# Side-chain changes in a nanobody against a DUF433 protein

This site on a DUF433 domain-containing protein from Acidobacteriota posed a mixed chemical problem. Leucine, alanine and tyrosine lay among charged side chains, so a binder had to cover nonpolar surface while accommodating the charges beside it. All structures and binding outcomes described here were computed, not measured.

Target sequence: MAQRKPSIKTKRGNPSTHEMVREIYEGKVYEYYPLGEYVVAARGVCGGRPTPKYTRMDARWVIGYLKLGRTAEDLAAAHGVPVEAIHEVVKLQSAYDYEKSYV

Starting nanobody: EVQLVESGGGLVQAGGSLGLSCSASGLISIIIFMGWYRQAPGKQREFVARIVFYIEPKYADTVKGRFTISRDNAKNTVYLQMNSLKPEDTAVYYCSSLDIDLRRYWGQGTLVTVSS

Predicted starting complex, target first:
């Protein structure tokens, strides 16, 4: 029988308090800030950079693979995440690029 | 309504230190960048420092090694510790943030005056 998986959707935090969500994942504490429906900034994962929940998919290398011609669908399938998570990573990277060019 | 409120500005002697803080309230979306800009009289506003959650900060070259930005995500508050202050650091310091929907917010500013 397939093992039941935890939800890959983030729990909505209160933006006013911005508290970390705390879960138990694979027997360990998993703490994160939700950045979207599927993407988080998780404690101890990629230096706190955005990743799809429960993954180590650094947003920077996701963008790099897309620029090299991988599709969002292919990346999502290869890493077992919804394609919407890849779209959220792209949106976050757009905000980073906007901020980097803002003077 | 989203509001950024700076505090901690004032008059300080050259070589001294000063700490600024900025608290965000009324948030409707996730804030991904918080940072500081400054504007001296007669000059264009310039970037000072920015931080993304608790990831490594970025600084303007003119303040590296003297200023430290940090963030308390639970309080939606960003701090700027300014050490080894120079008269050239005299400016109005503005807190700024960018949310995930690319909306930029600004505080009212806090004056820092560094006397020689």
């Amino acid at each position: 029988m397939a093992q039941r998986k935890p939800s890959i959707k983030t729990k909505r935090g209160n933006p006013s308090t911005h508290e970390m969500v705390r879960e138990i994942y694979e027997g360990k504490v998993y703490e994160y800030y939700p950045l979207g429906e599927y993407v988080v900034a998780a404690r101890g994962v990629c230096g706190g950079r955005p990743t799809p929940k429960y993954t180590r998919m650094d947003a920077r290398w996701v963008i790099g693979y897309l620029k090299l011609g991988r599709t969002a669908e292919d990346l999502a399938a290869a890493h077992g995440v919804p394609v919407e998570a890849i779209h959220e990573v792209v949106k976050l990277q757009s905000a980073y690029d906007y901020e980097k060019s803002y003077v | 309504e989203v509001q950024l409120v700076e505090s901690g500005g004032g008059l300080v002697q050259a070589g001294g230190s000063l700490g600024l803080s900025c608290s965000a309230s009324g948030l409707i979306s996730i804030i991904i960048f918080m940072g500081w800009y400054r504007q001296a009289p007669g000059k264009q506003r310039e970037f000072v420092a920015r931080i993304v959650f608790y990831i490594e900060p970025k600084y303007a070259d003119t303040v590296k090694g003297r200023f430290t930005i940090s963030r308390d995500n639970a309080k939606n508050t960003v701090y700027l510790q300014m050490n080894s202050l120079k008269p050239e650091d005299t400016a109005v310091y503005y807190c700024s943030s960018l949310d995930i929907d690319l909306r930029r917010y600004w505080g009212q500013g806090t004056l820092v005056t560094v006397s020689s």

Residues are numbered sequentially along each chain, not by an antibody scheme. Each step altered the best design so far, called the template.

## Tyr54Gly + Leu98Val + Leu102Tyr

Predicted binding decreased with Tyr54Gly + Leu98Val + Leu102Tyr. In CDR2, Tyr54 had touched target Tyr33 and Gly48 and hydrogen-bonded to the Arg43 backbone, while the two CDR3 leucines together covered target Ala95 and Tyr98. The variant could not be placed reliably, and no single change could be blamed.

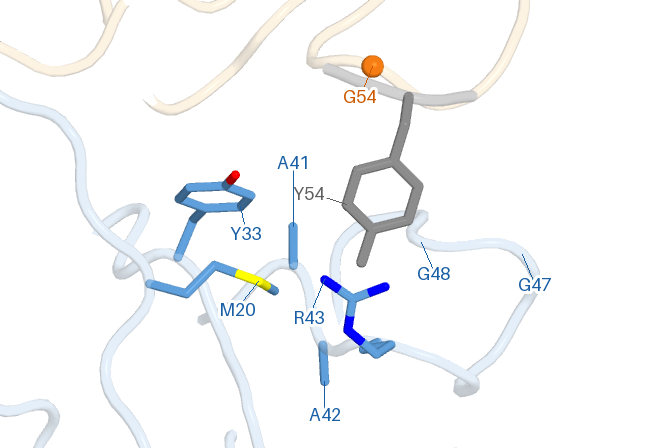
Tyr54Gly is overlaid on the template's pose near target Tyr33, Arg43 and Gly48, with the old side chain gray, the new orange and target residues blue. Only one of the repeated predictions is pictured each time, with dashes for its possible hydrogen bonds; the discussion ignores those that don't recur across predictions.

## Leu102Val

The Leu102Val variant was predicted to bind about as well as the template and was not kept. Valine retained the contact with target Ala95 and added Tyr98, while framework Asn76 gained a hydrogen bond to target His18. These additions brought no evident benefit.

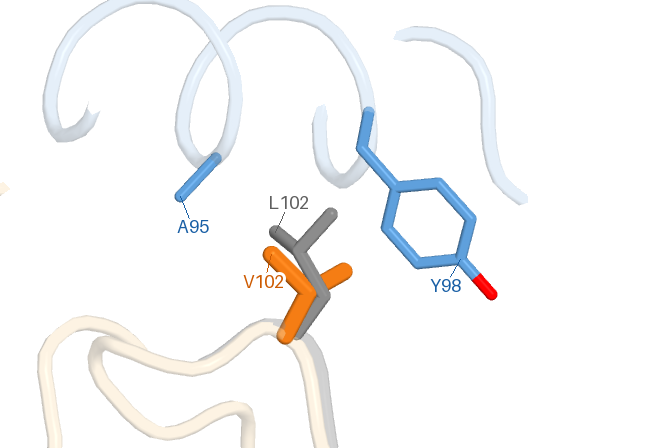
Leu102Val is shown beside target Ala95 and Tyr98.

## Ile31Val + Phe33Trp + Phe53Ile

Introducing Ile31Val + Phe33Trp + Phe53Ile produced a large loss in predicted binding. In CDR1, Ile31 had grazed target His18, and Phe33 had rested against target Tyr96 and Glu99. Phe53 in CDR2 had met target His18, Tyr33 and Leu35. No dependable pose emerged, and the three effects could not be separated.

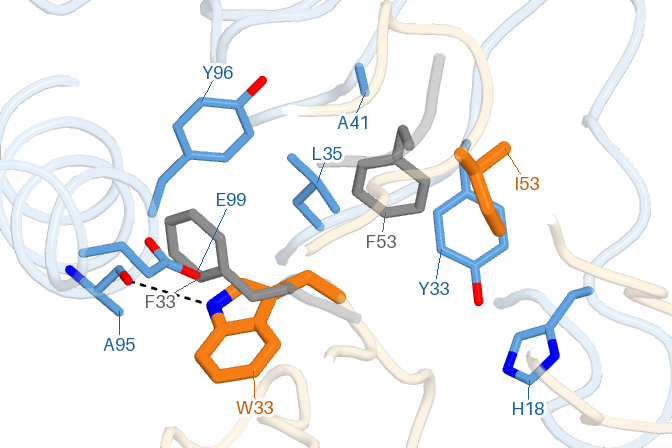
Phe53Ile and Phe33Trp appear with target His18, Tyr33, Leu35, Tyr96 and Glu99.

## Phe33Glu

For predicted binding, Phe33Glu was a large setback. It replaced the ring against target Tyr96 and Glu99 with a carboxylate. Repulsion from Glu99 was a plausible cause, though there was no trustworthy pose to confirm it.

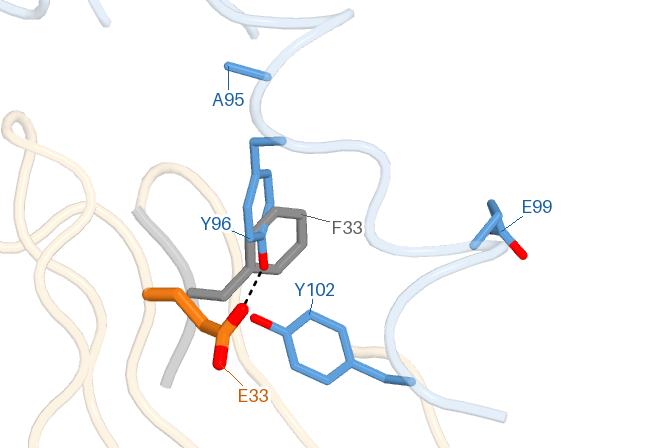
Phe33Glu is shown near target Tyr96 and Glu99.

## Arg104Phe

Arg104Phe greatly weakened modelled binding. Arg104 in CDR3 had formed a salt bridge with target Glu99 and leaned against target Tyr102. The variant's placement was uncertain, but phenylalanine cannot pair with an acid, which suggested that the bridge mattered.

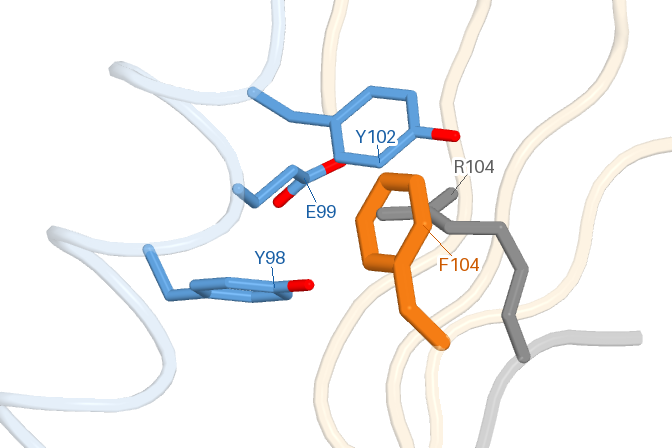
Arg104Phe appears with target Tyr98, Glu99 and Tyr102.

## Phe33Tyr

Computed binding decreased sharply with Phe33Tyr, leaving the starting design as the template. Only a hydroxyl was added to the ring facing target Tyr96 and Glu99. Space may have been tight, although no reliable pose was available to show this.

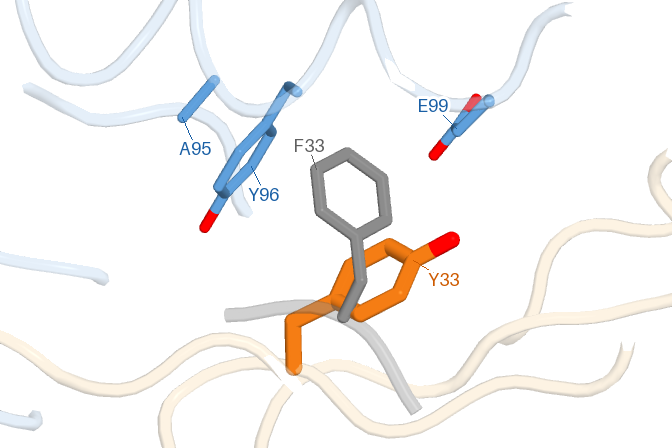
Phe33Tyr is drawn beside target Ala95, Tyr96 and Glu99.

## Phe33Thr + Lys58Glu + Ile100Leu

The Phe33Thr + Lys58Glu + Ile100Leu variant was a stronger predicted binder and became the template. The smaller Thr33 touched target Glu99 and hydrogen-bonded to it. In CDR2, Lys58 had lacked a steady partner, whereas Glu58 formed a salt bridge with target Lys100. Leu100 in CDR3 preserved the contact with target Leu92.

Elsewhere, binder Phe53 left target Tyr33 and gained Pro50, Leu92 and Tyr96, while binder Leu27 lost target Pro15. Both the polar pairings and the ring's new surroundings may have helped, but no change was tested alone.

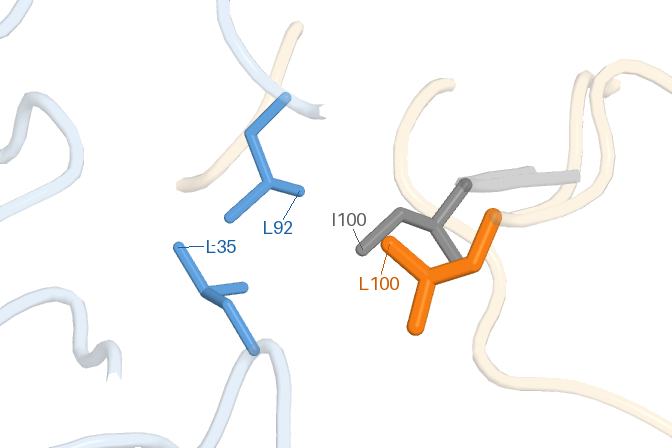
Ile100Leu is shown with target Leu35 and Leu92.

## Phe53Tyr + Tyr54Arg + Leu100Val

In the new template, Phe53Tyr + Tyr54Arg + Leu100Val produced a loss in predicted binding. Tyr53 gave up target Leu35, Pro50, Leu92 and Tyr96 and merely brushed Ala41 and Gly48. Arg54 traded target His18, Tyr33 and Ala41 for Met20 and lay near the positive Arg43. Val100 still met target Leu92. Lost packing and charge repulsion probably outweighed new framework contacts with target His18 and Pro15.

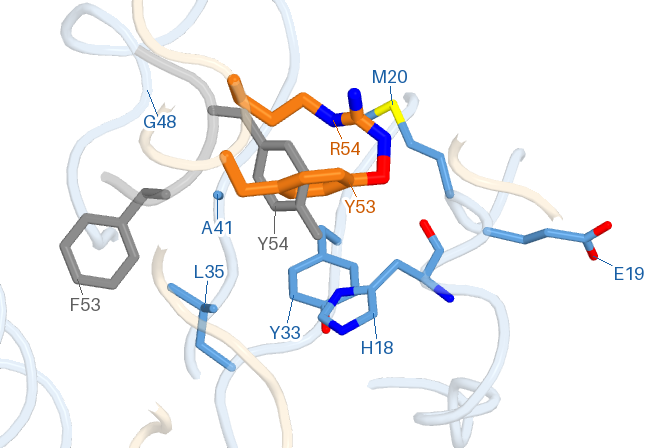
Phe53Tyr and Tyr54Arg appear among target His18, Met20, Tyr33, Leu35 and Ala41.

## Val52Ile

Val52Ile was an improvement in modelled binding and was carried forward. This CDR2 valine had touched only target Tyr96, whereas isoleucine also reached Glu99 and Lys100. The extra carbon apparently covered enough of the helix to offset the loss of binder Thr33's hydrogen bond to target Glu99.

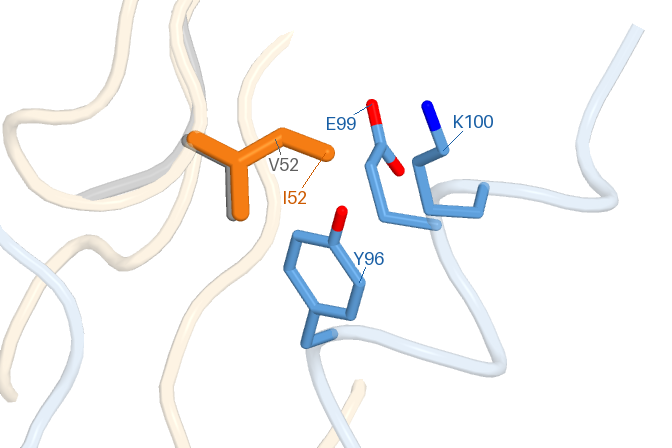
Val52Ile is drawn with target Tyr96, Glu99 and Lys100.

## Phe53Met

Phe53Met weakened predicted binding. Methionine kept target Leu35, Pro50 and Leu92 but missed Tyr96. Binder Tyr54 and Ile55 also lost target Ala41 and Arg49, respectively. A flexible chain seemed to fill this patch less well than a flat ring.

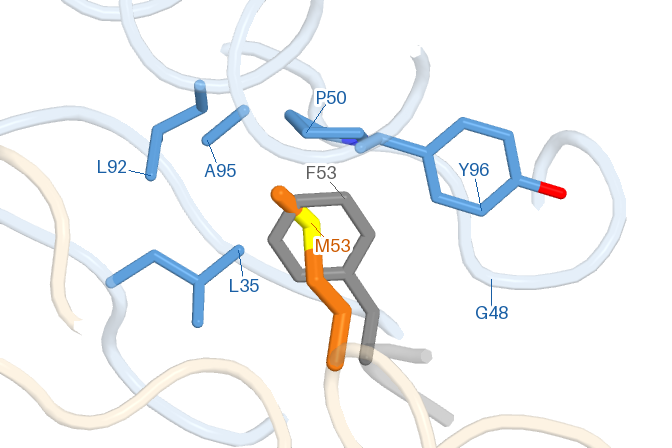
Phe53Met is shown among target Leu35, Pro50, Leu92 and Tyr96.

## Arg104Thr

Computed binding fell steeply with Arg104Thr. No credible pose resulted, but short, neutral threonine could not reproduce the salt bridge to target Glu99 and probably had less reach toward target Tyr102. As with phenylalanine, the missing charge was a likely cause.

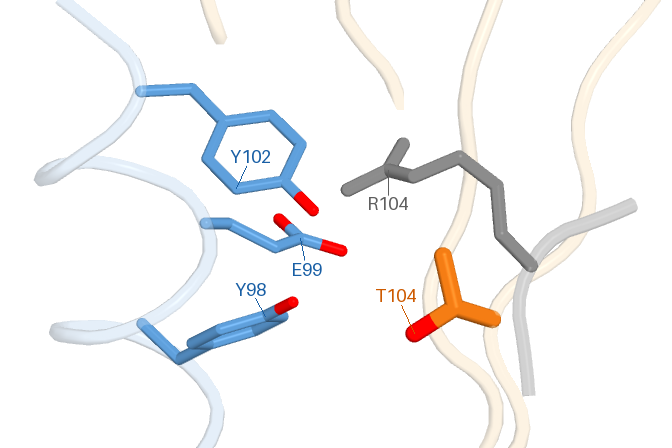
Arg104Thr appears beside target Tyr98, Glu99 and Tyr102.

## Ile32Pro + Arg50Val + Phe53Leu

The Ile32Pro + Arg50Val + Phe53Leu variant was a far weaker predicted binder than the template. Pro32 in CDR1 lost target Ala95 and only skimmed Leu92. Val50 in CDR2 still touched target Glu99, but lacked arginine's salt bridge to it and hydrogen bonds to the target backbone at Glu99, Lys100 and Tyr102. Leu53 lost target Pro50.

Other contacts shifted too, with framework Tyr37 gaining a hydrogen bond to target Glu99 and framework Arg45 losing one to target Tyr102. Removing Arg50's network looked costly, though its share was not isolated.

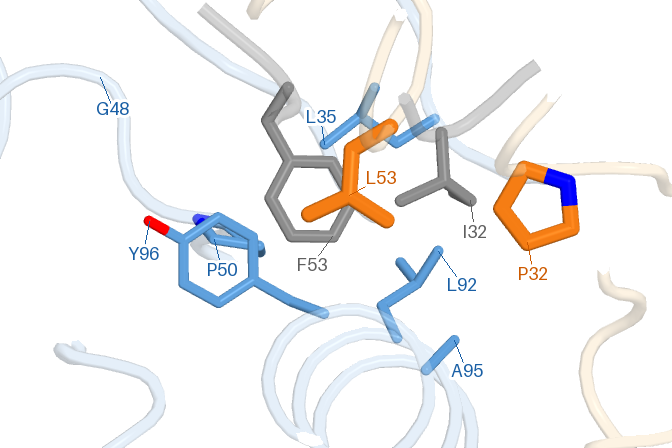
Phe53Leu and Ile32Pro are drawn with target Leu35, Pro50, Leu92, Ala95 and Tyr96.

## Thr33Arg

Introducing Thr33Arg caused a large loss in predicted binding. Threonine had sat against target Glu99, yet offering that acid an opposite charge gave no convincing pose. Since glutamate and tyrosine had also fared badly here in the starting design, fit probably mattered more than charge alone.

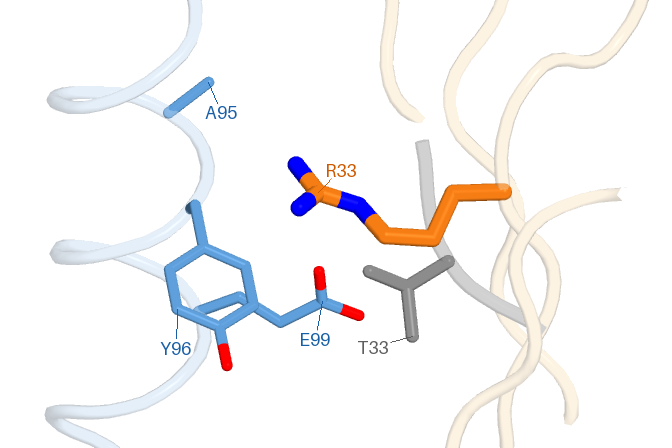
Thr33Arg is shown near target Ala95, Tyr96 and Glu99.

## Ile55Asp

In modelled binding, Ile55Asp was a move backward. This CDR2 isoleucine had lain against target Arg49 and Tyr96. Aspartate hydrogen-bonded to Tyr96 but formed no salt bridge with Arg49, and binder Tyr54 lost its hydrogen bond to target His18. Nonpolar coverage appeared to be worth more than the new bond.

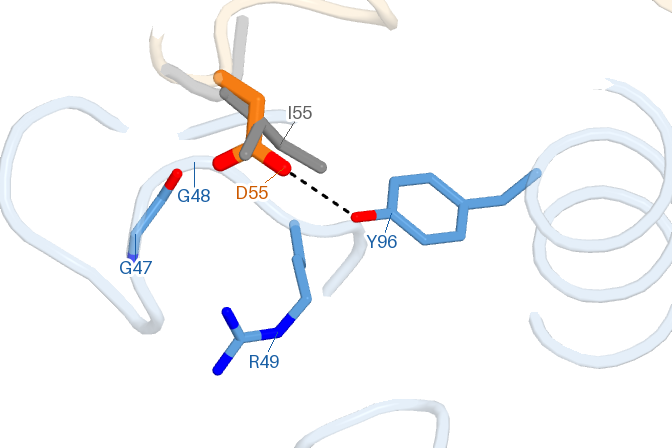
Ile55Asp appears with target Arg49 and Tyr96.

## Ile32Val

Ile32Val improved predicted binding and joined the template. Valine kept the contact with target Ala95, while binder Ile31 settled against target His18 and framework Tyr37 lost target Val103. The smaller side chain may have let CDR1 seat better, but the contacts did not clearly explain the gain.

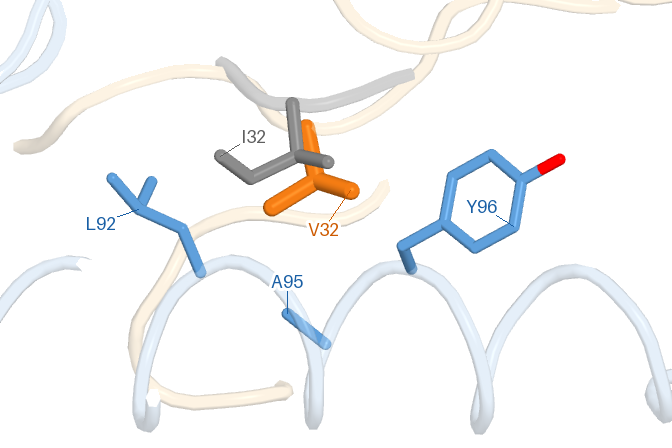
Ile32Val is drawn beside target Leu92, Ala95 and Tyr96.

## Ile28Gln

Computed binding was essentially unchanged by Ile28Gln, which was not adopted. Neither side chain at this CDR1 position made lasting contact with the target, which probably explained the tolerance.

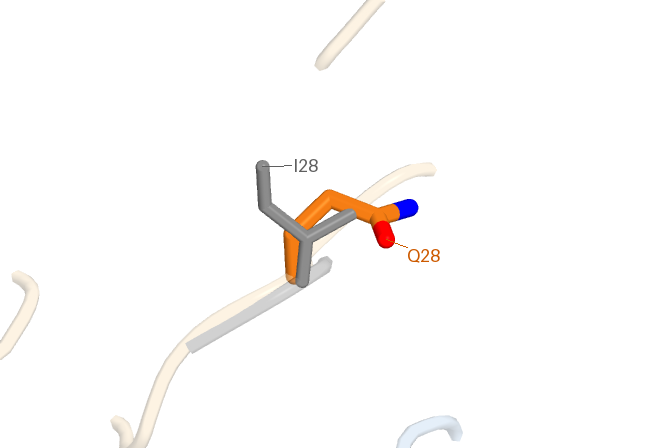
Ile28Gln is shown with no target residue near enough to draw.

## The final design and what the target favored

The best design carried Ile32Val + Phe33Thr + Val52Ile + Lys58Glu + Ile100Leu. It was predicted to bind far better than the start, through a confidently modelled interface.

Final sequence: EVQLVESGGGLVQAGGSLGLSCSASGLISIIVTMGWYRQAPGKQREFVARIIFYIEPEYADTVKGRFTISRDNAKNTVYLQMNSLKPEDTAVYYCSSLDLDLRRYWGQGTLVTVSS

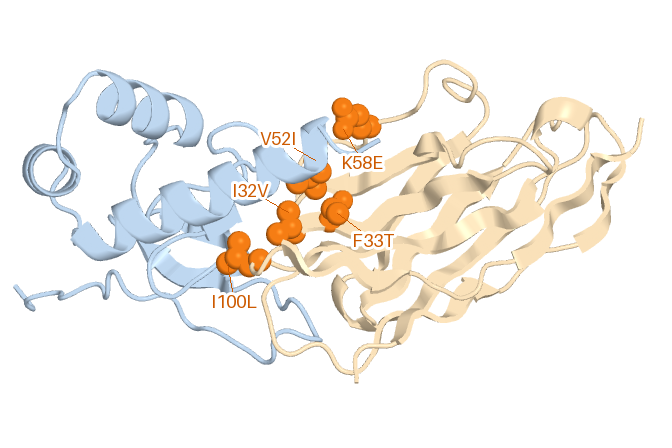
The whole final complex shows the target in pale blue, the binder in pale orange and the side chains that differ from the start as orange spheres.

The predictions favored charge pairing along the target's helical surface. Binder Arg50 and Arg104 met target Glu99, binder Glu58 met target Lys100, and binder Asp101 met target Lys91. Of these, only Arg104 was tested alone. Framework Tyr37, Arg45 and Trp106, which were never varied, gathered around target Tyr102.

They also favored closely fitted nonpolar side chains on the binder: phenylalanine at 53 for target Leu35, Pro50, Leu92 and Tyr96, isoleucines at 52 and 55 around target Tyr96, and valine at 32 against target Ala95. Binder Thr33, Tyr54 and Leu100 had support only from combined changes, while position 102 tolerated valine and position 28 glutamine.

The binder changes that the predictions argued against were removing Arg104's charge, placing glutamate, arginine or tyrosine at 33, replacing the Phe53 ring, and putting aspartate at 55.